Recognition of a DUF952 protein by a designed minibinder

The target was a DUF952 domain-containing protein from Alphaproteobacteria.

Target sequence: MLLTALFIYKICTVAEWETFQNSGSFAGNTLDQETGYLHLSLPRQLPRIVEKYFGSQDGIVFLKISLEKVKENLKWEPNSKGDLFPHFYGILERDHVEEVFETLEEVLAQDPMEAFEKD

Starting binder sequence: QNFYDREYTAKEFASKLPELWKEFNRRMRRAGLPPVEEYIFEYFAVRRFADKPKTTYKEIQEFLDELTEALREEANQ

The two are predicted to dock like this:
Amino acid sequence: MLLTALFIYKICTVAEWETFQNSGSFAGNTLDQETGYLHLSLPRQLPRIVEKYFGSQDGIVFLKISLEKVKENLKWEPNSKGDLFPHFYGILERDHVEEVFETLEEVLAQDPMEAFEKD
Amino acid sequence: QNFYDREYTAKEFASKLPELWKEFNRRMRRAGLPPVEEYIFEYFAVRRFADKPKTTYKEIQEFLDELTEALREEANQ
């Protein structure tokens, strides 16, 4: 059903994801802690974030996050260019993570929302 | 008409989301459909408009109609 399967994404290093799995929670990377919120992304926002902050897809994973489970602490806020990004004011828990992908291609192939996107 | 061509930055658009959500749910009610929770509406709206330099009132109205129709079609399945 269109209204019950909504997701947003967190990019982590493999090491961050391993630590997250072991502890059961994730309070964010260095940038997240400096800003006071976790930087999440829509699928179409991910390519630029990978390029800008990670350089490549080597050593990272994409965490598929349930929108329903994080909605109470989620805000859509502008970045320095004025584009809206999902900012999560909380700590991610293991059960917020629906699925984990190793490549951006996998994430984009899963995105069902093409009918509502315009260039 | 100037109103239809009015442009919104992404920040201005985000500030209007609560008002647009209420307008959308009025359209849903008129279509005989249940209201949609605010976070769901916001997700669809931001997916459409978040990375656009400017959004016009006309484009927003088209989005509201498209989303209402998509949900009406889903309810009929």

All structures and effects on binding described here were computational predictions, not measurements.

1. Y39H and I40L, both in the binder's second helix, together came out behind the starting design in the prediction. Y39 had lain against target L67, E68 and K71, whereas the smaller histidine reached only K71. L40 kept the contact with target L6 and added L3. The reduced coverage at position 39 was the likelier cost, although the two mutations were not separated. Neither was kept.

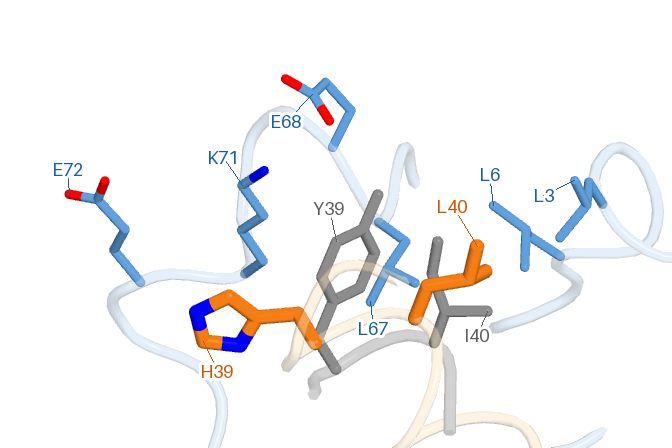
Y39H and I40L near target L3, L6, L67, E68 and K71, with old side chains in gray, new ones in orange and target residues in blue. Throughout, dashed lines are the polar contacts of just the one model drawn; only those that persist from model to model count as bonds in the text.

2. With A50D and L67W, predicted affinity stayed about level. Binder A50, in the loop after helix 2, had touched target L84 and shared a backbone hydrogen bond with it. Aspartate traded these for a hydrogen bond to target Q45 and a salt bridge to target R48. In helix 3, binder position 67 switched from target F116 to M1. Gains and losses may have balanced, and the starting design remained the best so far.

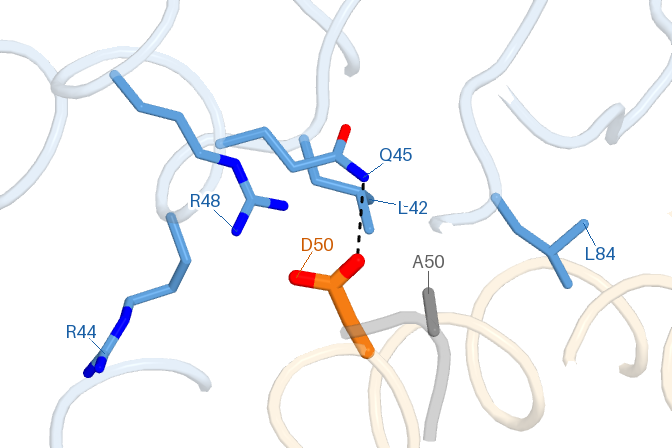
A50D beside target R44, Q45, R48 and L84.

3. The variant carrying Y39R, Y43F and F44H underperformed heavily in silico and was discarded. All three sites lay in helix 2. Arginine at 39 retained only target K71. Without the tyrosine hydroxyl, F43 could not hydrogen-bond to the backbone of target F7, and it lost I8 while gaining W76. H44 gave up target M113 but met L6 and bonded to the backbone of L2. Putting polar groups in place of two rings that had covered nonpolar surface plausibly hurt, but no single mutation could be blamed.

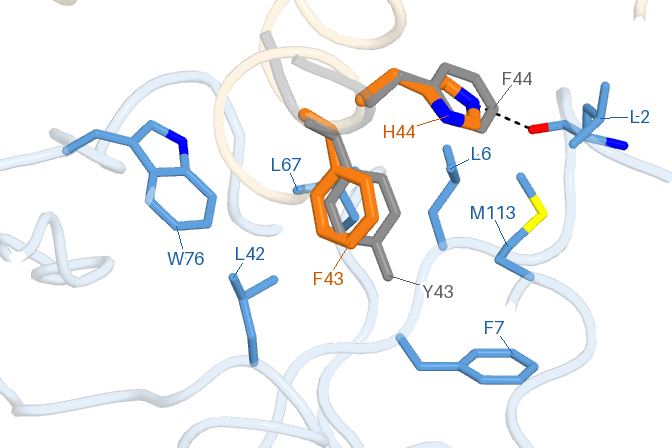
Y43F and F44H among target L2, L6, F7, L42, L67, W76 and M113.

4. V46W, R48H and A70Q were expected to reduce affinity and were not retained. In helix 2, tryptophan met the same target residues as valine, W76 and L84, so its bulk brought no new partner. Histidine lost the hydrogen bond from binder R48 to the backbone of target F116, and position 70 in helix 3 moved from target F116 to M113. Binder Y43 also lost hold of target F7 and I8, suggesting that the helix sat less snugly.

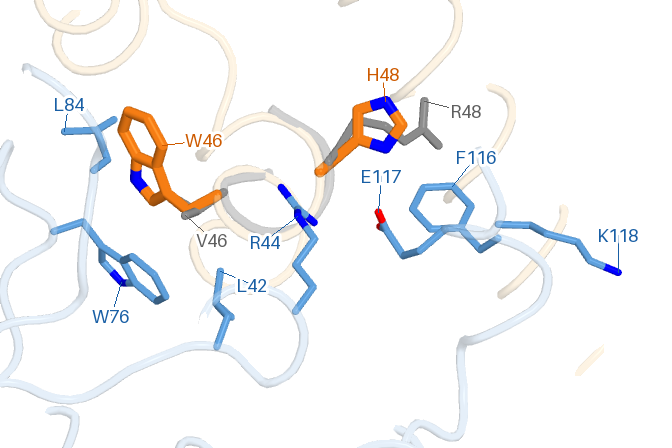
V46W and R48H with target R44, W76, L84, F116 and E117.

5. V36L with L67M made no appreciable difference in the prediction, so the starting design stood. Loop position 36 had no lasting target contact with either side chain. Methionine at 67, like tryptophan earlier, exchanged target F116 for M1. The hydrogen bond from binder Y43 to target F7 disappeared here, as it had in variant 2, which implied that this bond alone was not decisive.

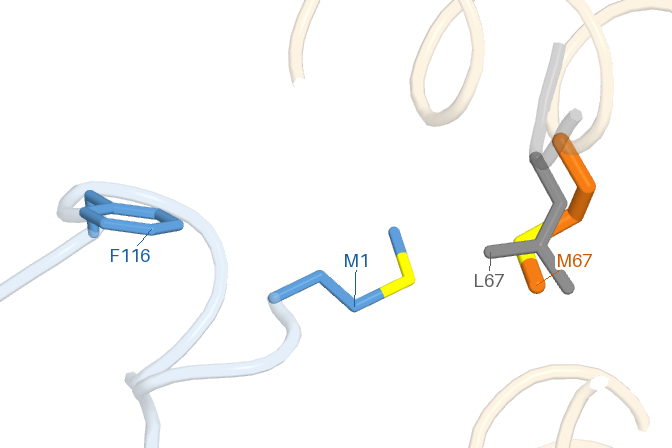
L67M with target M1 and F116.

6. Introducing A14V and R47Y made predicted affinity rise. Binder R47, in helix 2, had formed salt bridges with target D111 and E117 but sat near the positive charge of target R44. Tyrosine removed that repulsion, preserved the backbone hydrogen bond to R44 and hydrogen-bonded to D111. It also nestled against target L42, P43, R44, D111, M113 and E117, while binder R48 gained a salt bridge to E117. A neutral ring with a polar tip appeared to suit this mixed surface, although V14 in helix 1, offering a larger nonpolar group to target L84, may have contributed. Both mutations were carried forward in the new best design so far.

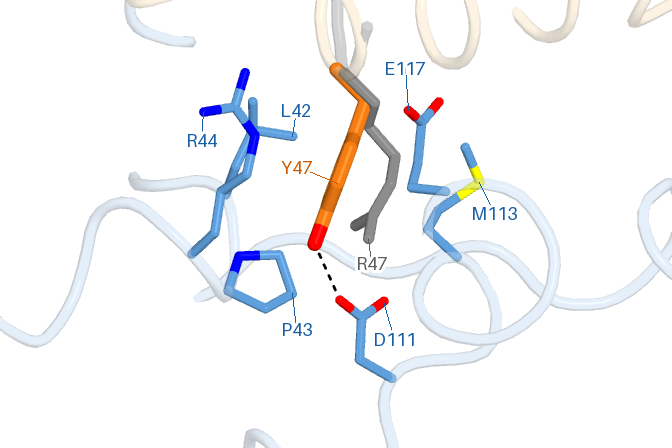
R47Y among target L42, P43, R44, D111, M113 and E117.

7. V46A, D51N and E66D performed on a par with the best design so far in silico and were not adopted. Alanine at 46 still reached target W76. Binder D51, in the loop, had formed salt bridges with target R44 and R48 and a hydrogen bond with Q45, while lying near the like-charged D83. Asparagine only grazed these residues, so relief of repulsion may have offset the lost attraction. Position 66 in helix 3 stayed at the fringe of target F116.

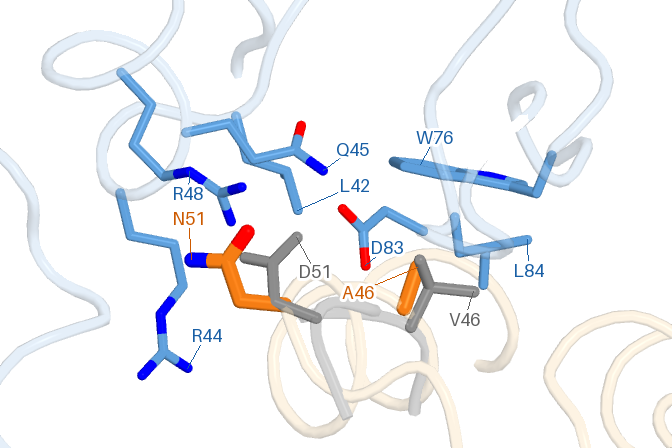
D51N and V46A near target R44, Q45, R48, W76 and D83.

8. On mutation to Y43K and E74D, predicted affinity fell sharply, and the variant was dropped. The binder could no longer be placed reliably, leaving the new contacts unknown. Y43 had been surrounded by target L6, I8, L42, L67, W76 and M113, and E74 in helix 3 had touched target M1 and L2 and bonded to the L2 backbone. The cost of burying a charged lysine in such a hydrophobic pocket was the most plausible cause, though E74D may have added to it.

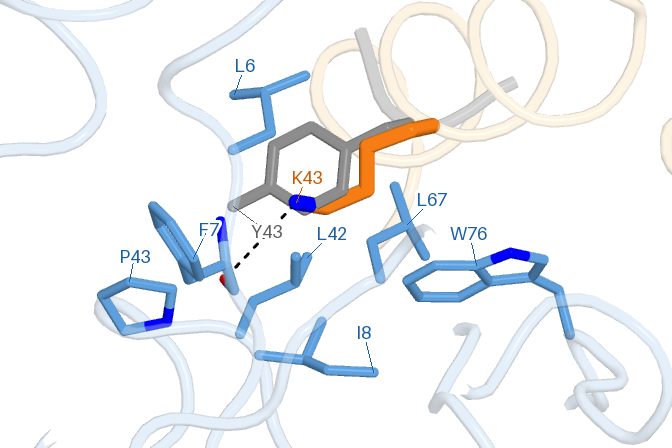
Y43K with target L6, F7, I8, L42, L67 and W76.

9. The loop mutations V36N and D51L came out far behind in the prediction and were rejected. No dependable bound arrangement emerged. Leucine could not replace the polar links from binder D51 to target R44, Q45 and R48, yet variant 7 had given those up without penalty. A nonpolar group amid charges may have been harder to accommodate than asparagine. Alternatively, V36, which had no persistent target partner, may have supported the binder's own fold.

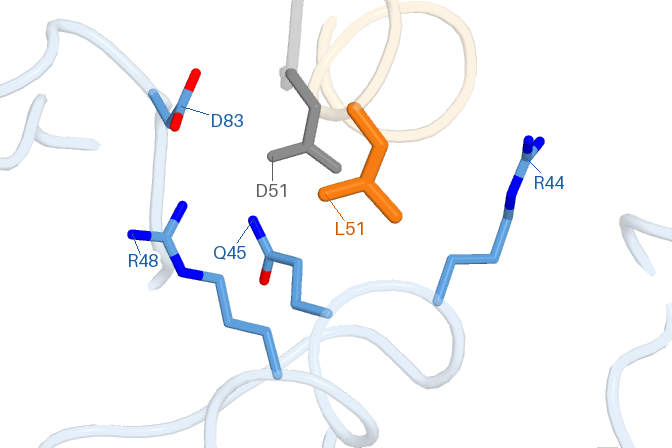
D51L beside target R44, Q45, R48 and D83.

10. F13N, Y47E and A50I together underperformed in silico and were set aside. Glutamate at 47 formed a salt bridge with target R44 and still touched L42, but lost tyrosine's contacts with P43, D111, M113 and E117. An acid probably fitted poorly at a site with two target carboxylates. I50 touched target Q45 and L84 but lacked the backbone bond to L84, and N13 in helix 1 lost a marginal contact with that leucine. These changes could also have contributed.

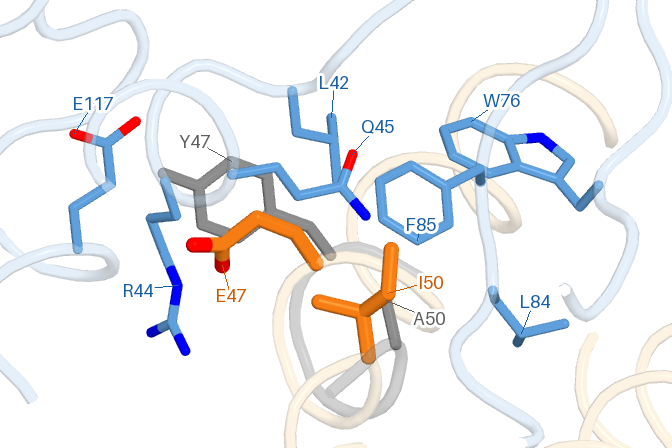
Y47E and A50I near target L42, R44, Q45, L84 and E117.

11. S15A and E66Q left predicted affinity essentially unchanged and were not kept. Position 15 in helix 1 had no regular target partner before or after, and position 66 only brushed target F116 in either form. Mild substitutions at such peripheral sites presumably had little to act on.

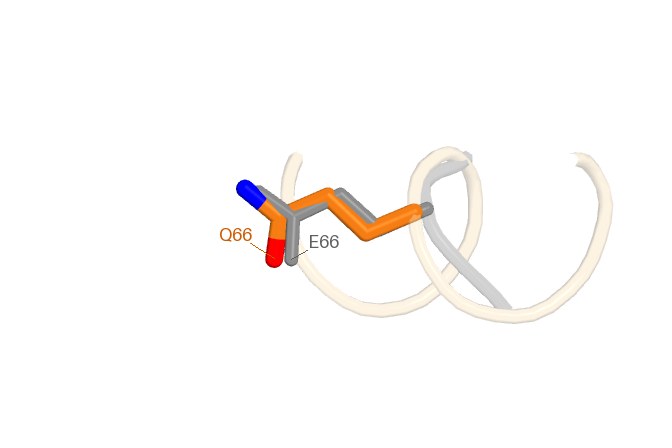
E66Q, with no target residue near enough to be drawn.

12. The pair F13L and E37P drew level with the best design so far in the prediction, without replacing it. Leucine lost the faint contact of F13 with target L84, and proline removed the salt bridge from binder E37, in the loop before helix 2, to target K71. That ion pair seemed dispensable, as is common when water competes for the charges.

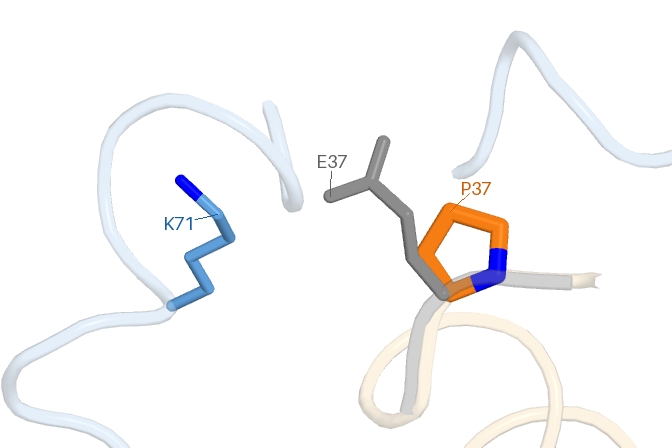
E37P next to target K71.

13. Predicted affinity fell with Y39E and L71A, and neither was carried on. Glutamate at 39 kept target K71 but lost L67 and E68, and its charge may have been unwelcome near E68. In helix 3, binder L71 had rested on target L2 and L3, whereas alanine scarcely reached L2. Both mutations removed nonpolar contact, so either could have accounted for the decline.

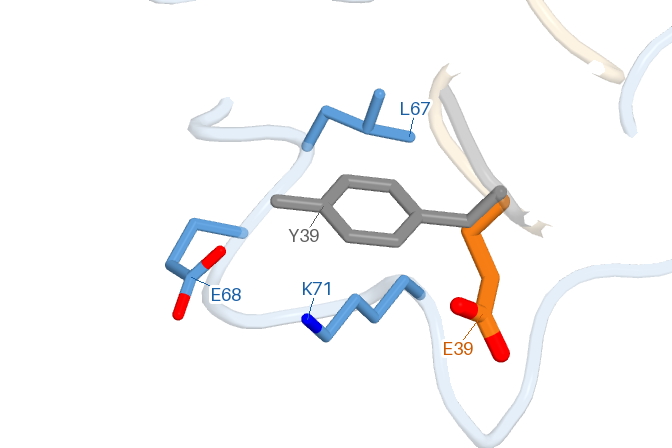
Y39E with target L67, E68 and K71.

14. Y39Q combined with E66G was expected to reduce affinity greatly and was discarded. Glutamine, like the earlier replacements for Y39, held only target K71. Glycine lost just a glancing contact with target F116, but its flexibility may have weakened helix 3. Farther away, binder A50 lost both its packing and its backbone bond with target L84, hinting at a wider shift. The local contacts alone did not explain the size of the drop.

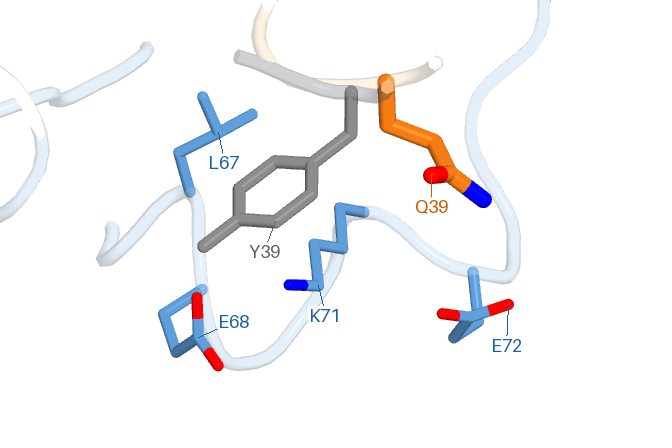
Y39Q near target L67, E68, K71 and E72.

15. F49L, L71M and E74L were roughly neutral in silico and were not taken up. Position 49 in helix 2 lost only a slight contact with target R44, and M71 kept target L3 but not L2. Leucine at 74 gave up target M1 and the hydrogen bond to L2, lying instead against L2 and F116. New nonpolar contact may have compensated. This tolerance at 74 also pointed toward Y43K as the main liability in variant 8.

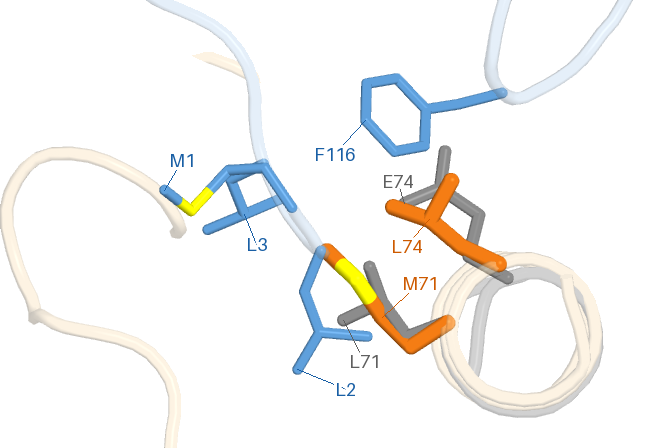
E74L and L71M with target M1, L2, L3 and F116.

16. A10P, E42A and A70R came out ahead in the prediction, and all were kept. Binder A70 had touched only target F116. Arginine preserved that contact, extended to target L2 and formed a salt bridge with D119, a pattern suited to its long aliphatic stem and charged tip. P10 in helix 1 met target G82 and L84 as alanine had, and position 42 in helix 2 still only skimmed target W76. A70R thus offered the clearest explanation, although it was not tested alone.

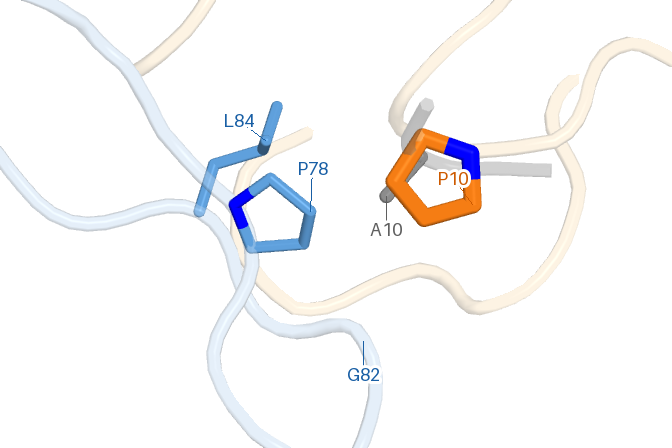
A10P beside target P78, G82 and L84.

The best design overall carried A10P, A14V, E42A, R47Y and A70R, and it far outperformed the starting design in silico.

Final binder sequence: QNFYDREYTPKEFVSKLPELWKEFNRRMRRAGLPPVEEYIFAYFAVYRFADKPKTTYKEIQEFLDELTERLREEANQ

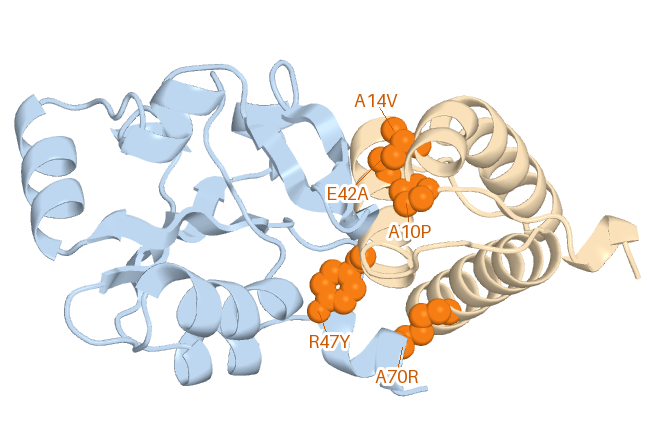
The whole final complex, with the target in pale blue, the binder in pale orange and side chains that differ from the start as orange spheres.

Against this target, the predictions favored an aromatic face on binder helix 2. Y39 covered target L67, E68 and K71, Y43 filled the hydrophobic pocket around target L6, I8 and L42, and F44 lay against target L2, L6 and M113. At binder position 47, designs with tyrosine fared better than those with either charge, consistent with a site flanked by target R44, D111 and E117.

Around this core, the favored binder placed compact nonpolar residues (P10, V14, V46 and A50) against target L84, kept a polar residue at 51 and a sizeable nonpolar one at 71, and reached target F116 and D119 with arginine at 70. The salt bridges from binder positions 37 and 51 appeared optional. Because mutations always came in groups, these preferences remained inferences. The predictions argued most consistently against replacing Y39 with histidine or a nonaromatic polar residue. They also disfavored variants with a charge at 43, histidine at 44, great bulk at 46, an acid at 47, leucine at 51 alongside asparagine at 36, or glycine at 66.